User: The site on this TPM domain-containing protein combines a strand's backbone hydrogen-bonding groups with greasy side chains and scattered charges. How does a binder satisfy all of them while displacing water? My starting point is an 89-residue minibinder.

Target: MSDYIRSLLSEEQEQNLVDAITQAELQTSGEIRIHLEKSTGKYSAENRAKHWFGKLQMHKTAEKNGVLFYLAIQDRRLALWSGEGINEKVPDNFWQEIIDVMIAEFKEGHFSEGLIAGVEKTGKALGEFFPRKNDDVDELSNEISKG

Starting binder: MRRRLTIVISVFVDEDGDVGVELRVRSPDGKLLGIWWGPNYDPRNSRRVFEARFDVEVEDDDEYDDVLDEFERFAEAVAREVARRVRRR

In silico complex, binder last:
């Protein structure tokens, strides 16, 4: 199942990504999660992202403004699902700059770097709208979800 | 539960003629942003060459899922045609 994904992200790269999520979440009350798959199969990436947002129970933290990055690596498809709290506060082009940086890295074959950059920029950008309080705690695992 | 979706499809072309696609879906429960691209596409040197907006109502999550799949296929078809036209030039 995950052999393809492991060929693209070493154990060290995966740990670095988990660490990046942890650090990004220090800047915001929003929860940031990543789900990786080889391919979307017969479904759209948007459909898959919506499915995994529910499966990872991110709807239960909607008031904490969750965001899921879904990437189908072989298909070169990225989908982002963001909770309604985020969409009500951020401008329409909020995600565009973050996603452009990620895609530029993916173009060079730098998958872990692109994911880390996306997470870091998301944490910083969300921190401006949803700053982290000192006593906030994560309600979800920071581990990378893999299909 | 009936939901209204706003769907925007944008197709981009970079300076080398490579194509990227953006599908934005806004609903009361959240926002989806889907993006896919060719292997050489550079989003930092691109311009939008197509955009269309659709307002769609869905009855439940199954129909929502179908709409996502259908509009992604439509966006892909548009992008394919754009790529063909750019290569002719």
């Amino acid at each position: 199942m995950s052999d393809y994904i492991r060929s693209l992200l070493s154990e060290e790269q995966e740990q670095n990504l988990v660490d990046a999520i942890t650090q990004a979440e220090l800047q915001t009350s929003g929860e940031i999660r990543i789900h990786l798959e080889k391919s979307t199969g017969k479904y759209s990436a948007e459909n898959r992202a919506k499915h995994w947002f529910g499966k990872l129970q991110m709807h239960k933290t909607a008031e904490k403004n969750g965001v899921l990055f879904y990437l189908a690596i072989q298909d070169r498809r990225l989908a982002l699902w963001s909770g309604e709290g985020i969409n009500e506060k951020v401008p329409d082009n909020f995600w565009q700059e973050i996603i452009d940086v990620m895609i530029a890295e993916f173009k060079e074959g730098h998958f872990s770097e692109g994911l880390i950059a996306g997470v870091e920029k998301t944490g910083k950008a969300l921190g401006e709208f949803f700053p982290r309080k000192n006593d906030d705690v994560d309600e979800l695992s920071n581990e990378i979800s893999k299909g | 539960m009936r939901r209204r979706l706003t769907i925007v499809i944008s197709v981009f072309v970079d300076e080398d003629g490579d194509v990227g696609v953006e599908l934005r879906v806004r609903s009361p429960d959240g926002k989806l942003l889907g993006i896919w691209w060719g292997p050489n596409y550079d989003p930092r040197n691109s311009r939008r060459v197509f955009e269309a907006r659709f307002d769609v109502e869905v009855e439940d999550d199954d129909e929502y899922d179908d709409v996502l799949d259908e509009f992604e296929r439509f966006a892909e078809a548009v992008a394919r045609e754009v790529a063909r036209r750019v290569r002719r030039r």

Model: Every structure and outcome here is a computed prediction, with nothing measured at the bench. The binder's third strand pairs with the target's backbone at R76, L78, L80 and S82. Its helix faces target S44, E46, N47, K50 and R77, while a loop reaches target D100, I103 and A104. Each round changes the binder and compares it with the baseline, the best design so far.

User: What is the effect of E22Q on binding?

Model: Neutral, as predicted, so the baseline stays. On the binder's second strand, glutamate and glutamine both hydrogen-bond to target Q96, suggesting that this contact needs no charge.

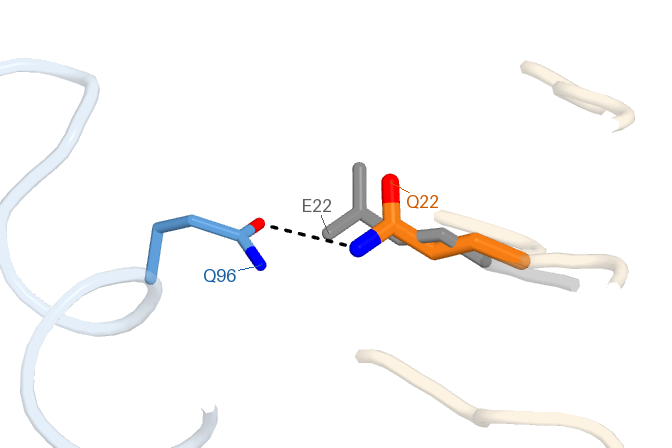
E22Q beside target Q96, with the old side chain gray, the new one orange and target residues blue. In every panel, a dashed line is a polar contact in that particular model; only those that persist from model to model count as bonds in the text.

User: Does W37Q make the binder stick better?

Model: No, predicted binding is worse. Binder W37, on the third strand, pairs with the backbone of target R76 and lies against R76, R77, L78, I103 and F106. Glutamine keeps only the I103 contact, probably because a small amide cannot cover the surface that an indole ring does.

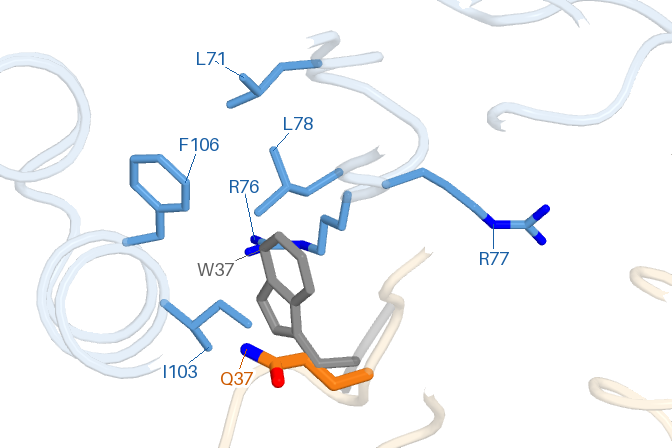
W37Q among target R76, R77, L78, I103 and F106.

User: Do D29R and K31Q together improve recognition of the target?

Model: Yes, modelled recognition improves, and both enter the baseline. Binder loop residue 29 only grazes target W81 and E84 either way, though arginine may relieve repulsion from E84. Binder Q31 preserves lysine's backbone pairing with target S82 and its contact with N87. Elsewhere, binder R24 and R26 gain hydrogen bonds to the backbones of target D92 and N87, respectively. Neither change can take sole credit.

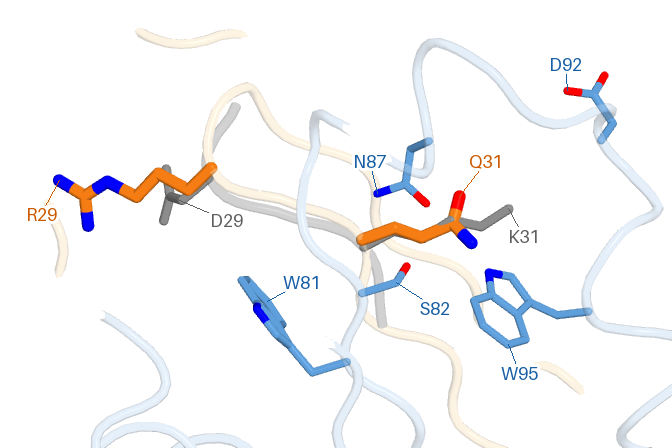
D29R and K31Q near target W81, S82, N87 and D92.

User: What effect does W37Q have on this baseline?

Model: Strongly negative in the prediction. With tryptophan's broad contact across target R76, R77, L78, I103 and F106 removed, the binder has no reliable placement. The ring appears to anchor this end of the strand.

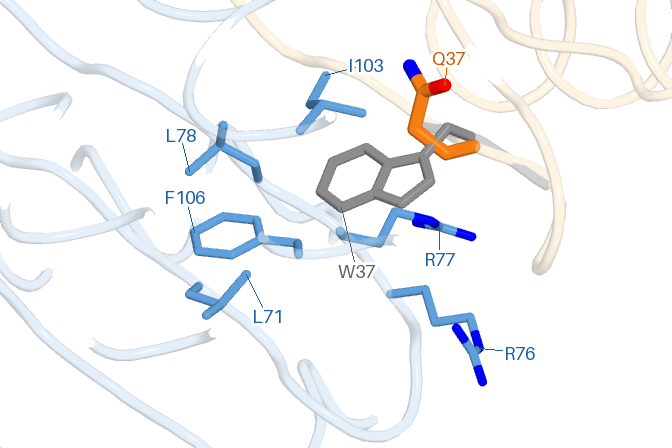
W37Q with target L71, R76, L78, I103 and F106.

User: Would W36E with P43W tighten binding?

Model: No, expected binding is far worse, and no dependable complex emerges. In the baseline, binder W36 rests on target R77, and loop residue P43 sits against target D100, I103 and A104. Glutamate gives up nonpolar surface and tryptophan may crowd the target helix, but either could be responsible.

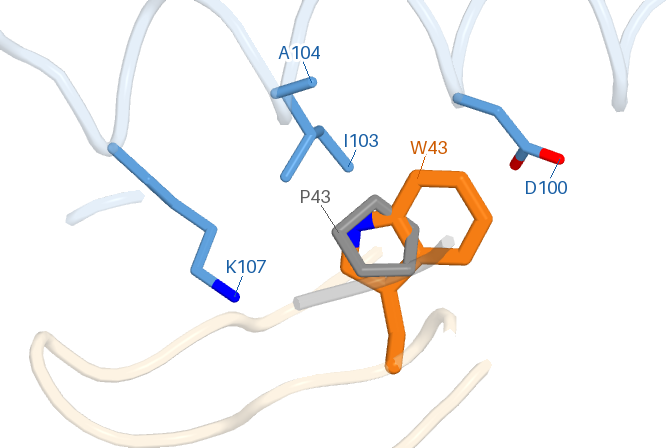
P43W beside target D100, I103, A104 and K107.

User: Is recognition better with Q31F and D65Q?

Model: No, predicted recognition worsens greatly, and the binder shifts. Its residue 31 now pairs with target L80 instead of S82, with the phenyl ring against W95 and I99. On the binder helix, residue 65 trades a salt bridge with target K50 for hydrogen bonds to N47 and the K42 backbone. The ring may pull the strand out of register, though the lost charge could also matter.

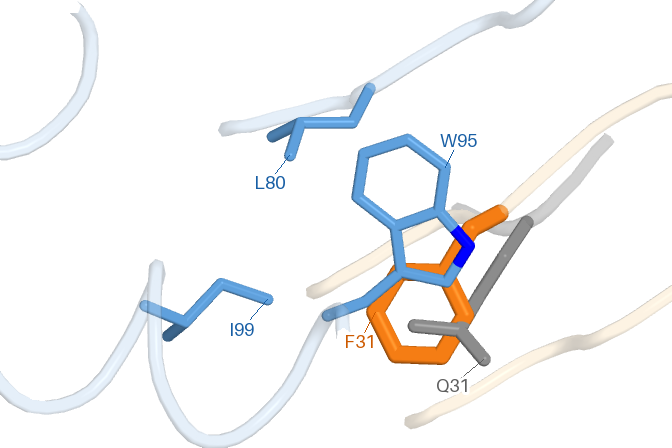
Q31F near target L80, W95 and I99, with the old binder overlaid on the new pose.

User: How would you sum up W37D with P39I?

Model: Strongly negative, by prediction, with no trustworthy bound arrangement. Binder loop residue P39 normally touches target R76, next to the patch that binder W37 covers. Aspartate is short and costly to bury, so it probably suits that patch poorly despite the nearby arginines. Replacing proline may also loosen the loop.

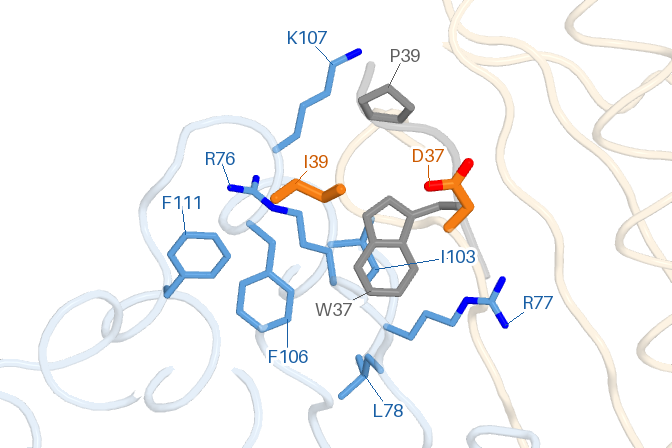
W37D and P39I near target R76, R77, L78, I103 and F106.

User: Does the binder hold on better with Q31G and P43A?

Model: No, computed binding is far worse. Binder G31 still pairs with target S82, but a backbone hydrogen bond replaces the packing against N87. Binder A43 keeps target D100 and I103 while losing A104, and binder R44 loses its salt bridge to target E108. These differences seem modest for such a drop; added backbone flexibility at both positions may contribute.

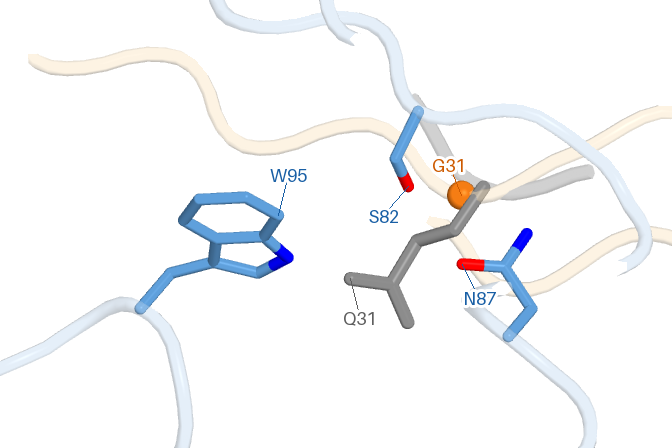
Q31G beside target S82, N87 and W95.

User: Do L33K and I35L confer better recognition?

Model: No, modelled recognition worsens. Both third-strand residues keep their backbone pairing. Binder K33 stays against target I99 and hydrogen-bonds to Q96 but leaves W95, while binder L35 touches target I103 as well as I99. Placing a charge beside that nonpolar surface may cost more than the new contacts repay, although the pair leaves the cause open.

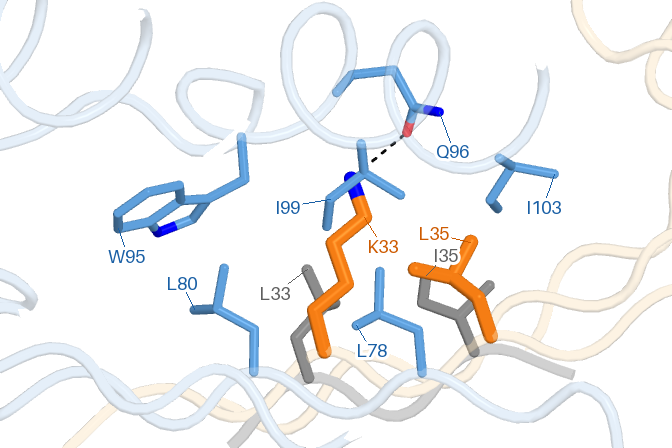
L33K and I35L facing target L78, L80, W95, Q96, I99 and I103.

User: And the effect of L33Q alone?

Model: Positive, as computed, and it joins the baseline. Glutamine retains the pairing with target L80 and the contact with I99, while losing W95. Nearby, binder R29 gains backbone pairing with target E84, and binder R26 and Q31 add hydrogen bonds to target N87 and S82, respectively. A neutral polar side chain may let the neighboring stretch settle more closely.

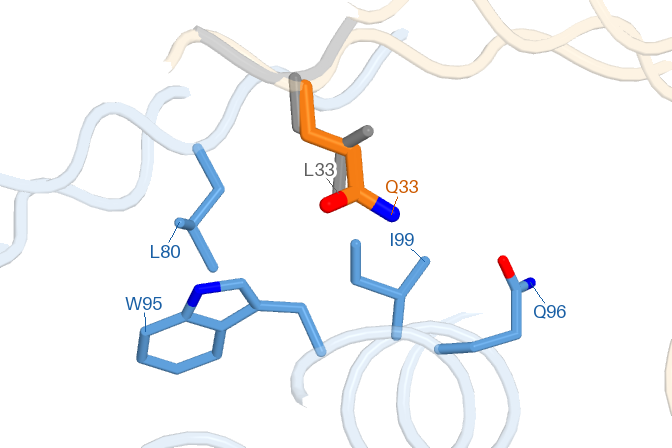
L33Q among target L80, W95, Q96 and I99.

User: Do G30E and L32V strengthen binding?

Model: No, predicted binding stays roughly where it was, and neither is kept. On the third strand, binder E30 leans on target W81, which glycine only brushes. Binder V32 touches target E46 and W81 just as leucine does. Small gains along the binder helix may offset a lost hydrogen bond from binder R26 to target N87.

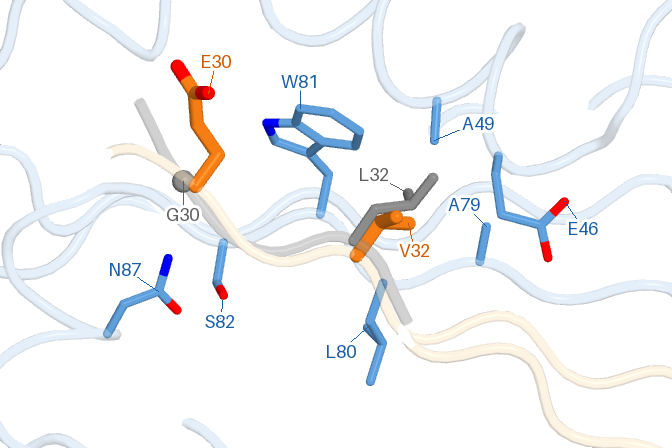
G30E and L32V near target E46, W81, S82 and N87.

User: Does pairing R26E with L32V improve recognition?

Model: No, computed recognition is far worse, and the binder slips. Its second-strand residue 26 loses its hydrogen bonds and packing with target N87, its V32 leaves target E46 and W81, and backbone pairing with target S82 and E84 disappears. Since valine is tolerated alongside G30E, the charge reversal is the likelier cause.

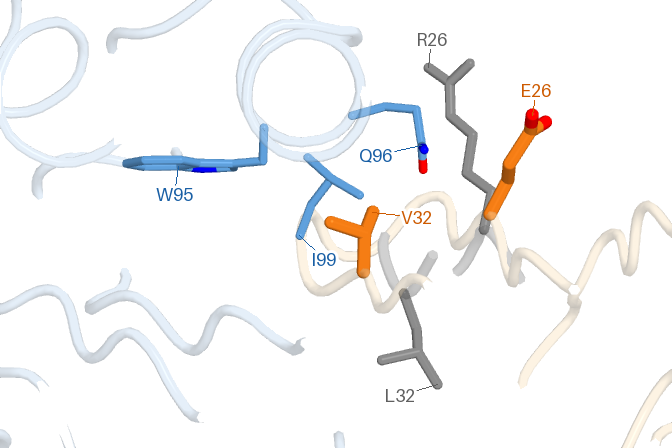
R26E and L32V with target W95, Q96 and I99, the old binder overlaid on the new pose.

User: What is the verdict on Q33G with E72D?

Model: Negative, in the model. Binder G33 keeps its backbone pairing with target L80 but has no side chain to reach I99. On the helix, binder D72 retains the salt bridge to target R77 and loses a hydrogen bond to S44. Glycine's flexibility and missing bulk offer a plausible explanation, though this round does not isolate it.

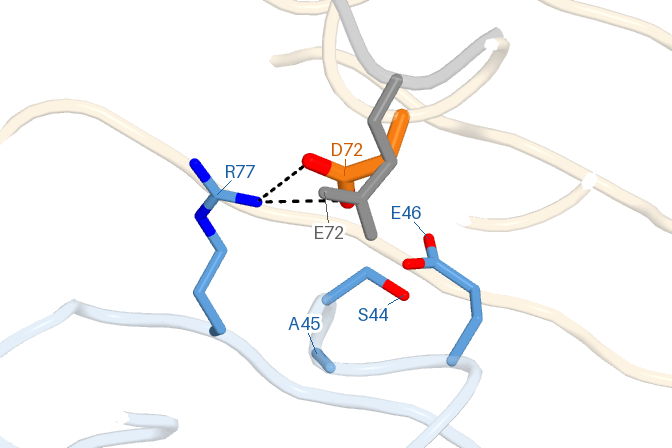
E72D beside target S44, A45, E46 and R77.

User: Would R24Y and R44Q make it stick better?

Model: No, binding is predicted to be far worse. Binder R24, on the second strand, hardly reaches target D92, whereas tyrosine touches it and forms a hydrogen bond. In the loop, binder Q44 stays against target A104 but gives up the salt bridge to E108. That charge pair may matter, but the contacts do not fully explain so large a fall.

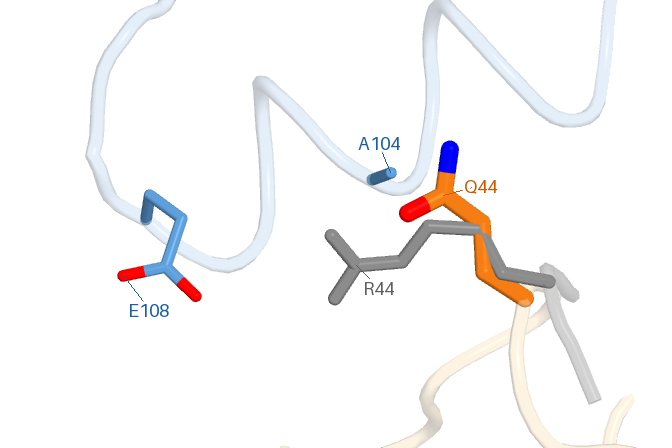
R44Q beside target A104 and E108.

User: Is the target better recognized with L32V and W37E?

Model: No, predicted recognition falls sharply, and the binder cannot be placed with confidence. In the baseline, binder L32 contacts target E46 and W81, and binder W37 covers the patch around target L78, I103 and F106. Losing the ring is the likelier culprit, consistent with the other polar replacements there.

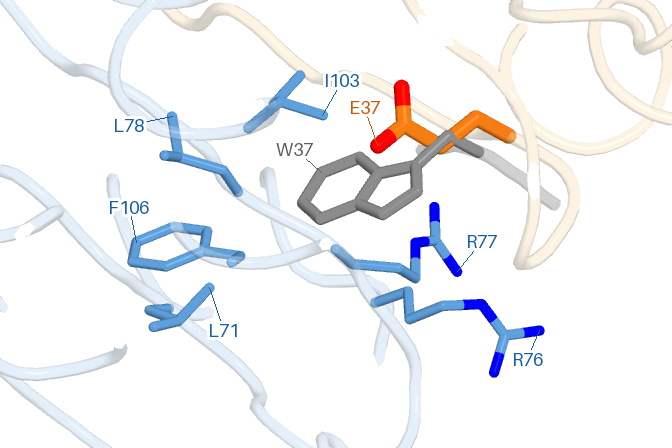
W37E near target R76, L78, I103 and F106, with the variant overlaid on the earlier pose.

User: What do Q33E and P43H do to binding?

Model: The modelled effect is strongly negative, and the binder docks differently. Its residue 33 moves from target L80 and I99 to S44 and A45, while its residue 43 leaves target D100, I103 and A104 for K107. A charge on the strand or the loss of compact proline could each disfavor the original arrangement.

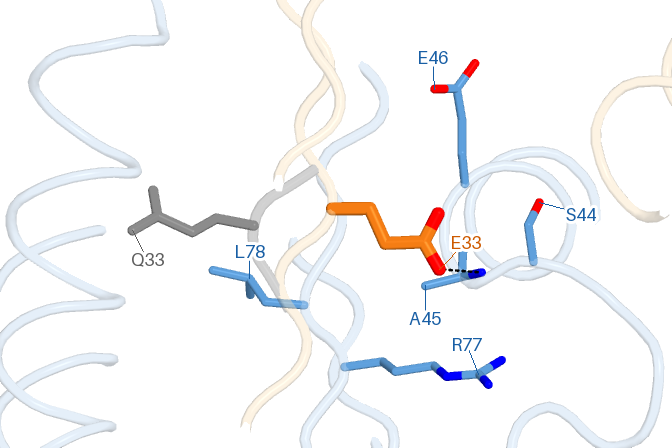
Q33E near target S44, A45, E46 and R77, with the old binder overlaid on the new pose.

User: Does binding benefit from R24K with E72D?

Model: No, expected binding is about the same, so the baseline stands. Binder K24, like arginine, only skims target D92. Binder D72 still touches target S44 and pairs with R77, while remaining near the like charge of E46. The shorter acid seems tolerable, which points toward glycine as the trouble in the Q33G round.

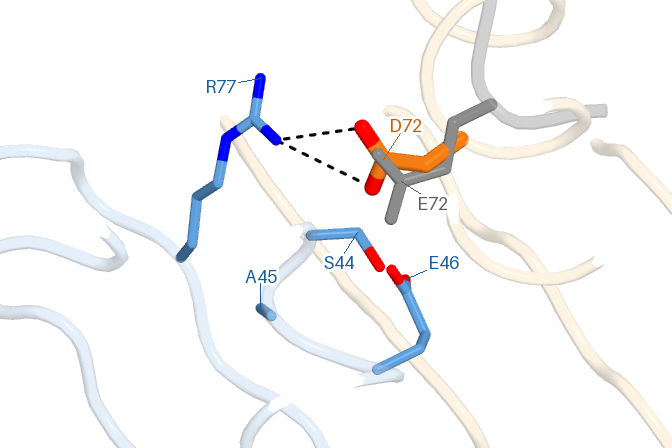
E72D with target S44, A45, E46 and R77.

User: Do I35A and W36M improve recognition?

Model: Yes, predicted recognition improves, and both are carried forward. Binder A35 keeps its backbone pairing with target L78 but sheds isoleucine's packing against L78, I99 and I103. Binder M36 rests on target R77 as tryptophan does. Elsewhere, binder Q33 reaches target W95, and binder D61 and L68 gain a salt bridge and packing, respectively, with target K50. Smaller side chains may let the surfaces seat better, though their separate contributions are unknown.

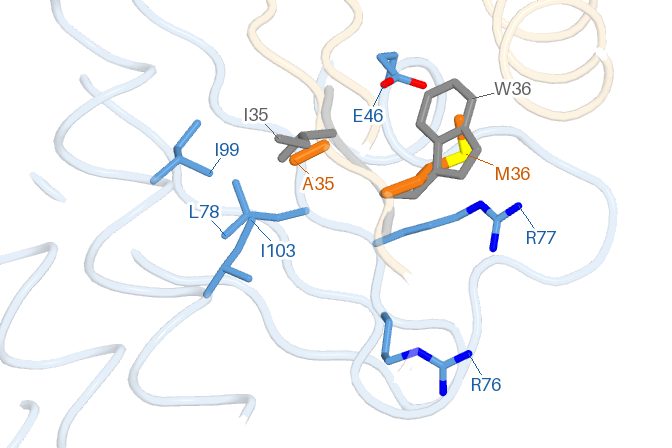
I35A and W36M among target E46, R77, L78, I99 and I103.

User: Which design comes out best, and what does this target want?

Model: The best carries D29R, K31Q, L33Q, I35A and W36M. It is predicted to bind far better than the start, with a confidently modelled interface.

Final binder: MRRRLTIVISVFVDEDGDVGVELRVRSPRGQLQGAMWGPNYDPRNSRRVFEARFDVEVEDDDEYDDVLDEFERFAEAVAREVARRVRRR

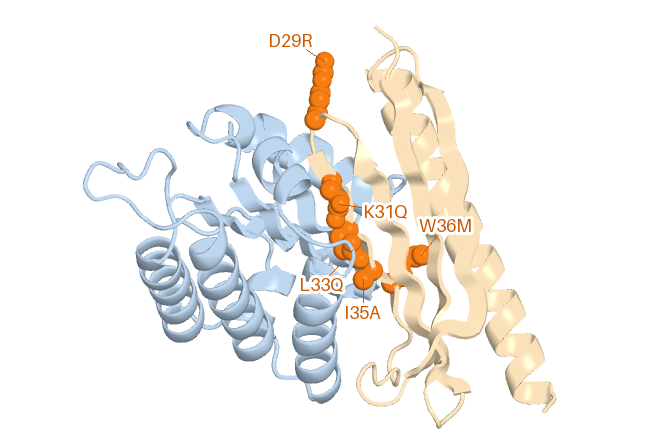
The whole final complex, with the target pale blue, the binder pale orange and side chains that differ from the start as orange spheres.

The predictions favor a binder strand whose positions 31, 33, 35 and 37 pair with the backbone of target S82, L80, L78 and R76. Tryptophan at 37 is the clearest side-chain preference, covering target L78, I103 and F106. Neutral glutamine suits binder position 33, and a nonpolar residue at 32 meets target W81. Binder R29 with Q31, and small A35 with flexible M36, are favored as pairs.

Around that strand, the favored designs keep binder R26, compact P43 against the target helix, R44 opposite target E108, and helix acids facing target K50 and R77. The predictions argue most directly against glutamine or an acid at binder position 37. With less certainty, because the changes come in pairs, they also discourage glycine at 31 or 33, phenylalanine at 31, a charge at 33, an acid at 26, and replacing P43 or R44.